Substitutions in a nanobody directed against Halanaerobium FliS

The target is the flagellar secretion chaperone FliS from Halanaerobium: MQARSADQYKQMQIKTASPGKLLLMLYQGGLKFMKLAKKNIKAGKIEESHKNIIKAQNIILELQGTLDKKQGGEIAIQLENLYDYIYRELLQANLNKNTKHLDNVIPLVEELFLTYKEIIVNKGSKDTKKVKAEV

The starting nanobody, numbered sequentially along its chain, is: QGQLVESGGGLVQPGGSLRLSCADAGSITNTLSTAWYRQAPGKERELVARIKILNSIDYADFVKGRFTISRDNAKSTLYLQMNSLKPEDTAMYYCARFSFSTGGSRDYWGQGTRVTVSA

All structures and effects on binding described here are computational predictions, and none comes from a laboratory measurement.

1. The first candidate makes three CDR3 substitutions, F100Y, T102N and S105Q, in a starting design whose placement is too uncertain to assign contacts. It scores above the start and becomes the incumbent. Tyr100 lies against the target's Leu82 and Tyr85 and hydrogen-bonds to the Leu82 backbone, Gln105 rests on target Leu108, and Asn102 grazes target Tyr85, Arg88 and Glu89. The added tyrosine hydroxyl may anchor the loop, although the three effects cannot be separated.

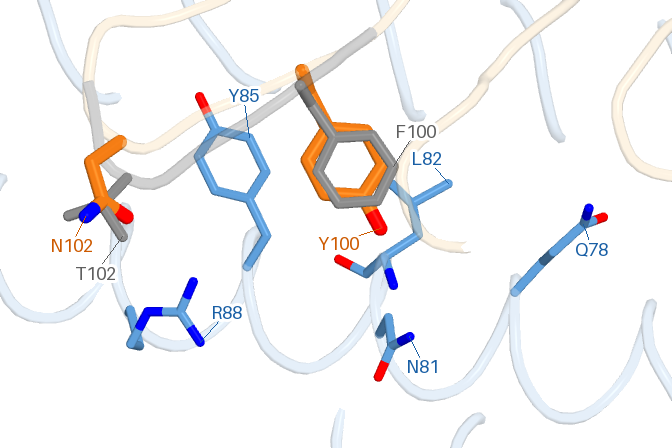
F100Y and T102N, with old side chains in gray, new ones in orange, and target Gln78, Asn81, Leu82, Tyr85 and Arg88 in blue. These views use one predicted model apiece and draw its polar contacts as dashes; the text follows the consensus of the predictions, so the two can differ.

2. Y100V replaces the ring lying on target Leu82 and Tyr85, while S101W replaces a serine whose backbone hydrogen-bonds to that same Tyr85. The candidate scores far below the incumbent and has no reliable placement. Valine may be too short to replace the ring, tryptophan may crowd the loop, or both.

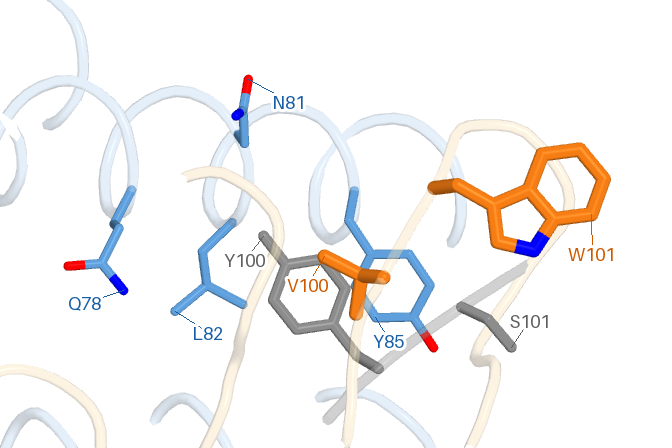
Y100V and S101W beside target Gln78, Asn81, Leu82 and Tyr85.

3. N102T restores threonine where asparagine only brushes target Tyr85, Arg88 and Glu89. The result is expected to be a stronger binder and is carried forward. Thr102 is also peripheral, but elsewhere Lys52 meets target Glu111, Leu54 trades target Ile119 for Leu112, and Gln105 hydrogen-bonds to the backbone of target Asn104. The binder's Ile28 and Asn73 leave target Glu74. The benefit may therefore be indirect, arising from how the loop sits.

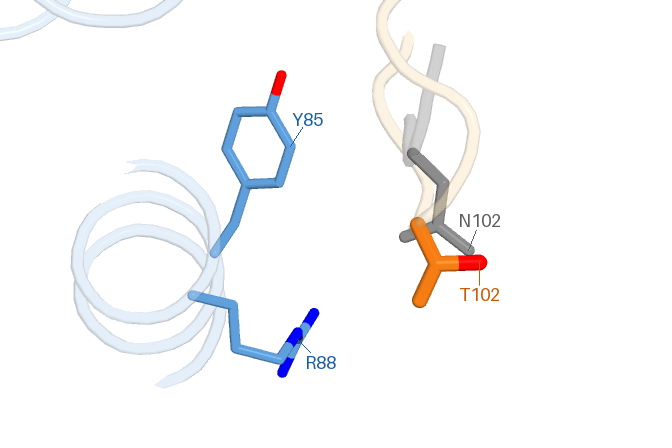
N102T near target Tyr85 and Arg88.

4. S101L puts a branched hydrophobic residue in place of a serine that now only skims target Tyr85. This candidate scores far below the incumbent, and no dependable complex emerges. Because the substitution stands alone, it suggests that this part of CDR3 accommodates leucine poorly.

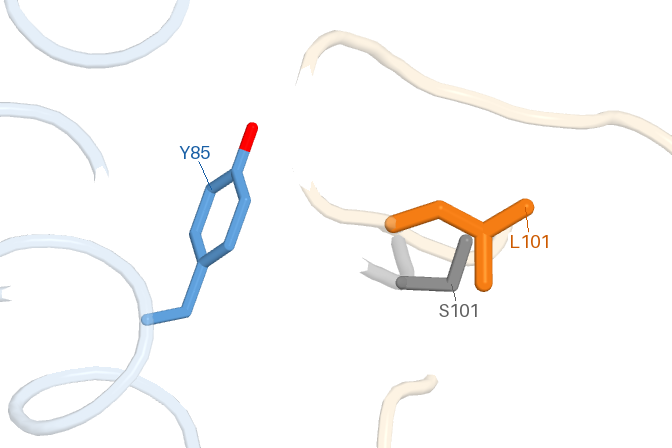
S101L next to target Tyr85.

5. In CDR2, I53F exchanges an isoleucine resting on target Leu82 for an aromatic residue. The candidate is expected to be a much weaker binder, and its position on FliS is unresolved. Both side chains are hydrophobic, so the size and rigid shape of the ring are the likelier difficulty.

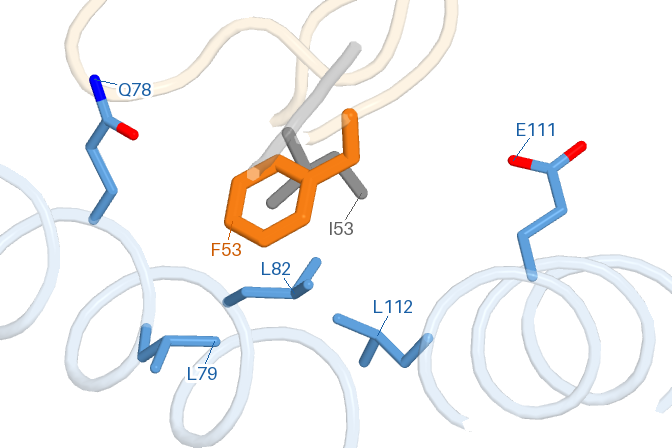
I53F among target Gln78, Leu79, Leu82, Glu111 and Leu112.

6. S101G removes the serine side chain at the edge of target Tyr85. The candidate scores above the incumbent and replaces it. The nanobody shifts, and the Gly101 backbone hydrogen-bonds to target Tyr85. Gln105 settles on target Leu108 and Leu54 returns from target Leu112 to Ile119, while Lys52 and Tyr100 lose their packing against target Glu111 and Asn81, respectively. Glycine's small size and flexibility probably ease the backbone's approach.

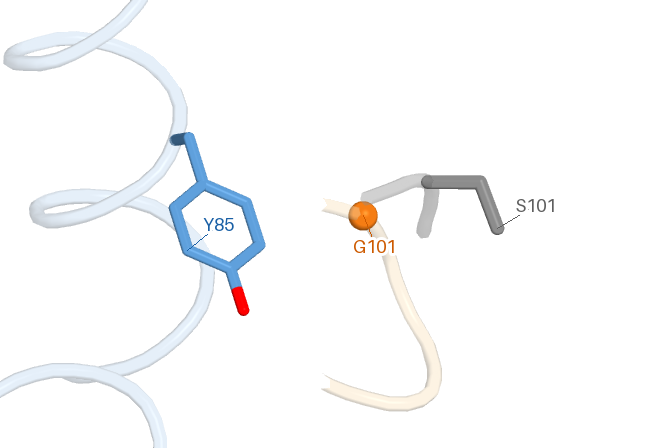
S101G next to target Tyr85.

7. L54F, N55G and Y59F alter CDR2 together. Leu54 sits among target Leu79, Thr115, Tyr116 and Ile119, Asn55 leans on target Ile75, and Tyr59 has no consistent partner. The combination scores far below the incumbent and cannot be placed with confidence. A ring may fit poorly in the leucine's space, or Gly55 may loosen the loop.

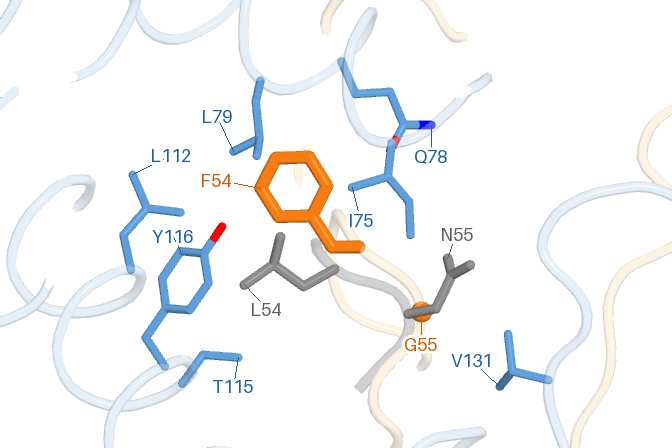
L54F and N55G overlaid on the incumbent's pose, with target residues including Ile75, Leu79, Thr115 and Tyr116.

8. G101L and Q105I replace the glycine bonded to target Tyr85 and the glutamine lying on target Leu108. A much weaker binder is expected, with no well-defined arrangement on the target. Leucine at binder position 101 is enough to cause this in candidate 4, so little can be concluded about Ile105.

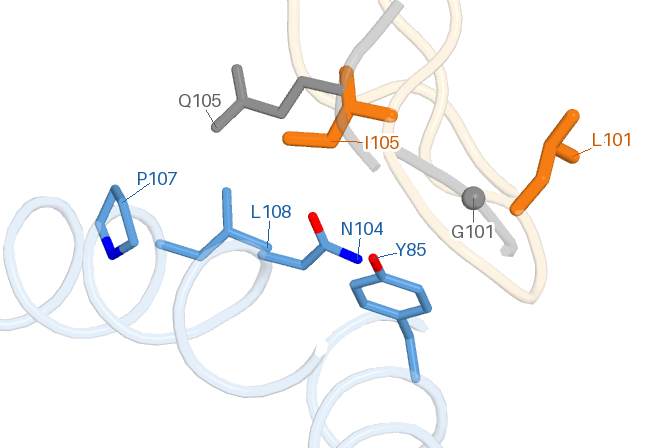
G101L and Q105I with target Tyr85, Asn104, Pro107 and Leu108.

9. Y59F, now alone, removes the hydroxyl from a tyrosine with no persistent target contact. The candidate scores about level with the incumbent, which is retained. Phe59 likewise finds no partner, although the nanobody shifts and Lys52 forms a salt bridge with target Glu118. The loss in candidate 7 thus probably stems from L54F, N55G or both.

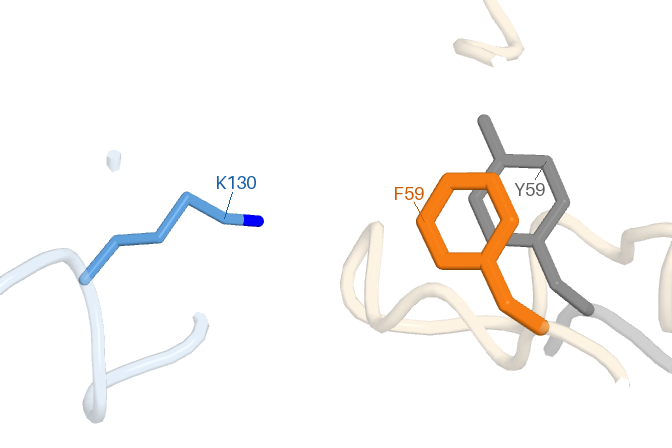
Y59F with target Lys130.

10. I51V, K52F and L54W change an isoleucine without a steady target partner, a lysine that skirts target Glu111, Thr115 and Glu118, and the leucine seated among target Leu79, Thr115, Tyr116 and Ile119. Scoring far below the incumbent, the candidate yields no trustworthy complex. Two new aromatic residues may overcrowd CDR2, and phenylalanine offers the nearby acidic groups no polar partner.

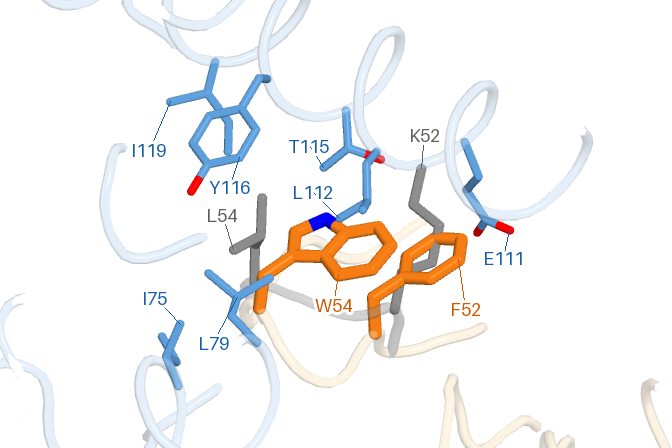
K52F and L54W overlaid on the incumbent's pose, with target residues including Leu79, Glu111, Thr115 and Tyr116.

11. N55G and S56G remove an asparagine resting on target Ile75 and a serine in marginal contact with target Thr115 and Glu118. The pair is expected to give a much weaker binder. In the shifted complex, Gly55 has no stable contact and Gly56 only brushes target Thr115, although Gln105 hydrogen-bonds to the target's Asn104 backbone. Lost packing and the flexibility of consecutive glycines are plausible causes.

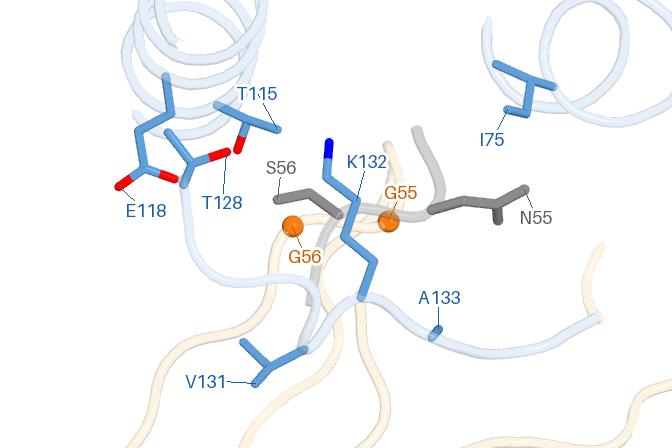
N55G and S56G with target residues including Ile75, Thr115 and Glu118.

12. Y100F removes the hydroxyl from the tyrosine bonded to the target's Leu82 backbone, and G101K replaces the glycine bonded to target Tyr85. The candidate scores below the incumbent. The nanobody moves and both bonds disappear, leaving Phe100 against target Asn81, Leu82 and Tyr85, with Lys101 scarcely reaching the last. New contacts from Ile53 to target Leu82 and from Gln105 to target Asn104 apparently do not compensate. Flexible lysine may be easier to accommodate here than leucine.

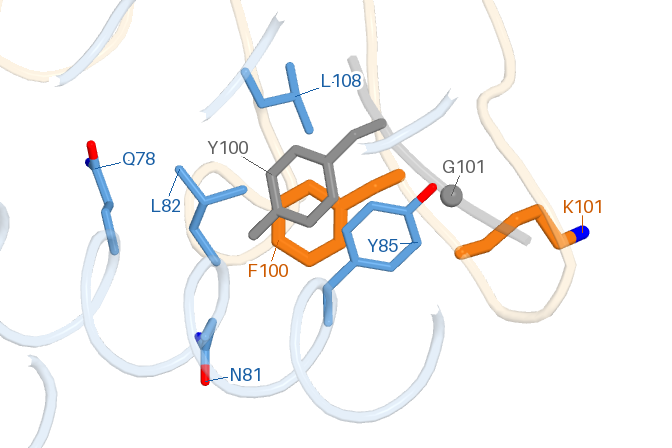
Y100F and G101K with target Gln78, Asn81, Leu82, Tyr85 and Leu108.

13. I28L moves the branch point of a CDR1 side chain lying against target Gln78. Predicted binding is essentially unchanged, and the incumbent stays. Leu28 has no lasting target contact, which suggests that the isoleucine's packing contributes little.

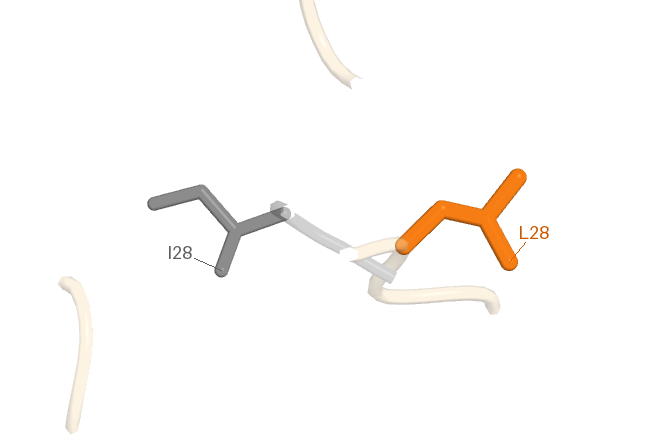
I28L, with the incumbent overlaid on the new pose and no target residue near enough to draw.

14. I28Y, L54Y and I57T replace residues that respectively contact target Gln78, the target patch around Leu79 and Tyr116, and target Lys130. The candidate scores far below the incumbent. Tyr28 nevertheless packs against target Gln78 and bonds to it through its own backbone, while Tyr54 hydrogen-bonds to target Tyr27 and keeps the leucine's partners except Thr115. Thr57 loses contact, but Lys52, Ser56 and Tyr100 gain interactions with target Glu118, Ile119 and Leu108, respectively. These contacts do not explain so large a decline.

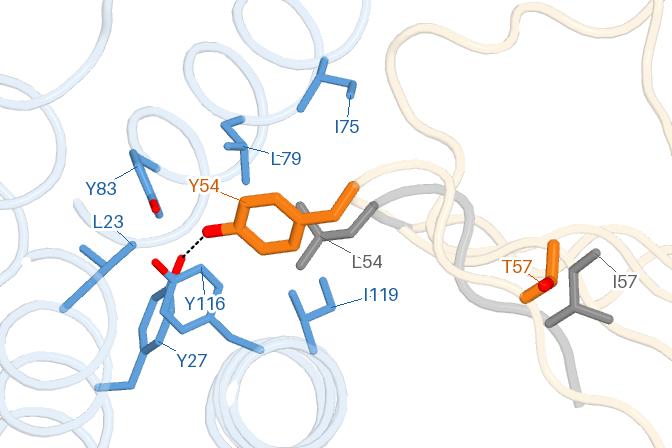
L54Y and I57T with target residues including Tyr27, Leu79, Tyr116 and Ile119.

15. Y100F and G101S alter the residues hydrogen-bonded to target Leu82 and Tyr85, and G104R replaces a glycine lightly touching target Tyr85 and Asn104. This is expected to be a much weaker binder. In the shifted complex, Phe100 lies on target Asn81, Leu82 and Tyr85, while Ser101 and Arg104 merely graze that tyrosine. Ile28 and Gln105 gain hydrogen bonds to target Gln78 and Asn104, respectively, but both original bonds are lost. That loss probably matters, as may the removal of two flexible glycines.

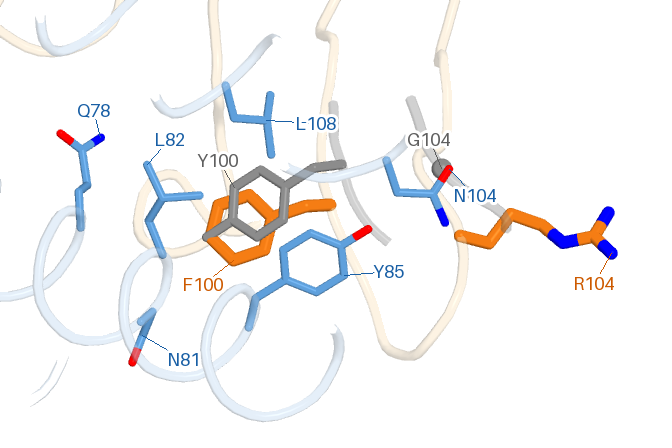
Y100F and G104R with target residues including Leu82, Tyr85 and Asn104.

16. G103A adds a methyl group to a glycine at the fringe of target Asn104. The candidate scores on a par with the incumbent and is not adopted. Ala103 has no regular partner, and the nanobody shifts. Lys52, Leu54 and Tyr100 gain packing against target Glu111, Leu112 and Asn81, respectively, while contacts with target Ile119 and Ile75 and the Gly101 hydrogen bond are lost. The exchanges appear to balance, so that bond seems dispensable.

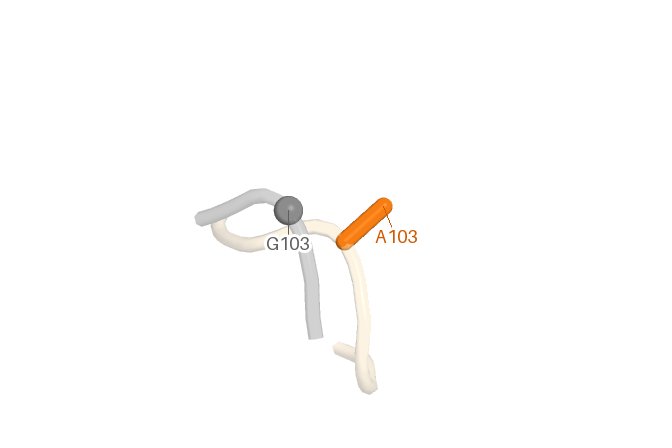
G103A, with the incumbent overlaid on the new pose and no target residue close enough to show.

17. K52N shortens the lysine that skirts target Glu111, Thr115 and Glu118, and Y59D replaces a tyrosine without a steady target contact. The candidate scores above the incumbent and succeeds it. Asn52 hydrogen-bonds to target Glu111 and Thr115, whereas Asp59 remains unengaged. Leu54 exchanges target Ile119 for Leu112, and Asn55 leaves target Ile75. The short amide, able to donate and accept hydrogen bonds, plausibly suits this site better than lysine, although neither substitution is tested alone.

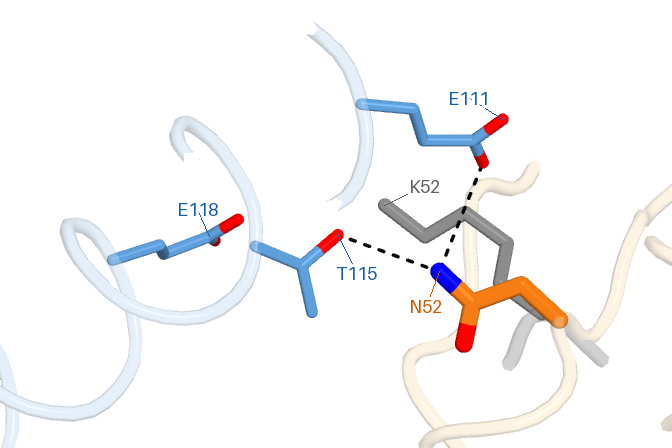
K52N with target Glu111, Thr115 and Glu118.

Candidate 17 is the best design overall and scores far above the start, with a confidently predicted interface. It carries K52N, Y59D, F100Y, S101G and S105Q: QGQLVESGGGLVQPGGSLRLSCADAGSITNTLSTAWYRQAPGKERELVARINILNSIDDADFVKGRFTISRDNAKSTLYLQMNSLKPEDTAMYYCARFSYGTGGQRDYWGQGTRVTVSA

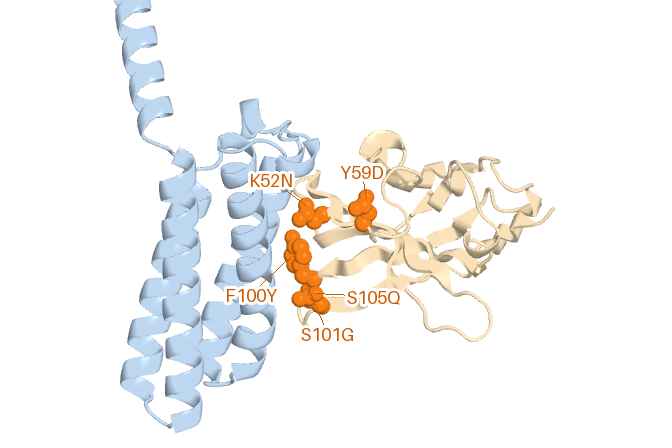
The final complex, with FliS in pale blue, the nanobody in pale orange and side chains that differ from the start as orange spheres.

On this helical face of FliS, the predictions favor hydrophobic packing supported by well-placed hydrogen bonds. In CDR3, they favor tyrosine at 100 to cover target Leu82 and Tyr85 and bond to the Leu82 backbone, followed by glycine at 101 and threonine over asparagine at 102. In CDR2, the preferred combination is a short amide at 52 facing target Glu111 and Thr115, with aliphatic residues beside it: Ile53 on target Gln78, and Leu54 among target Leu79, Leu112, Thr115 and Tyr116. Leu32 on target Leu82 and Leu108, Gln105 on target Leu108, and framework Asn73 bonded to target Glu74 complete the interface, although their individual requirements are untested.

The predictions disfavor leucine at binder position 101 and phenylalanine at 53 most clearly. With less certainty, because the substitutions occur in combinations, they also argue against aromatic residues at 54, paired glycines at 55 and 56, and replacing Tyr100. Conservative substitutions at 28, 59 and 103 appear tolerated but bring no predicted gain.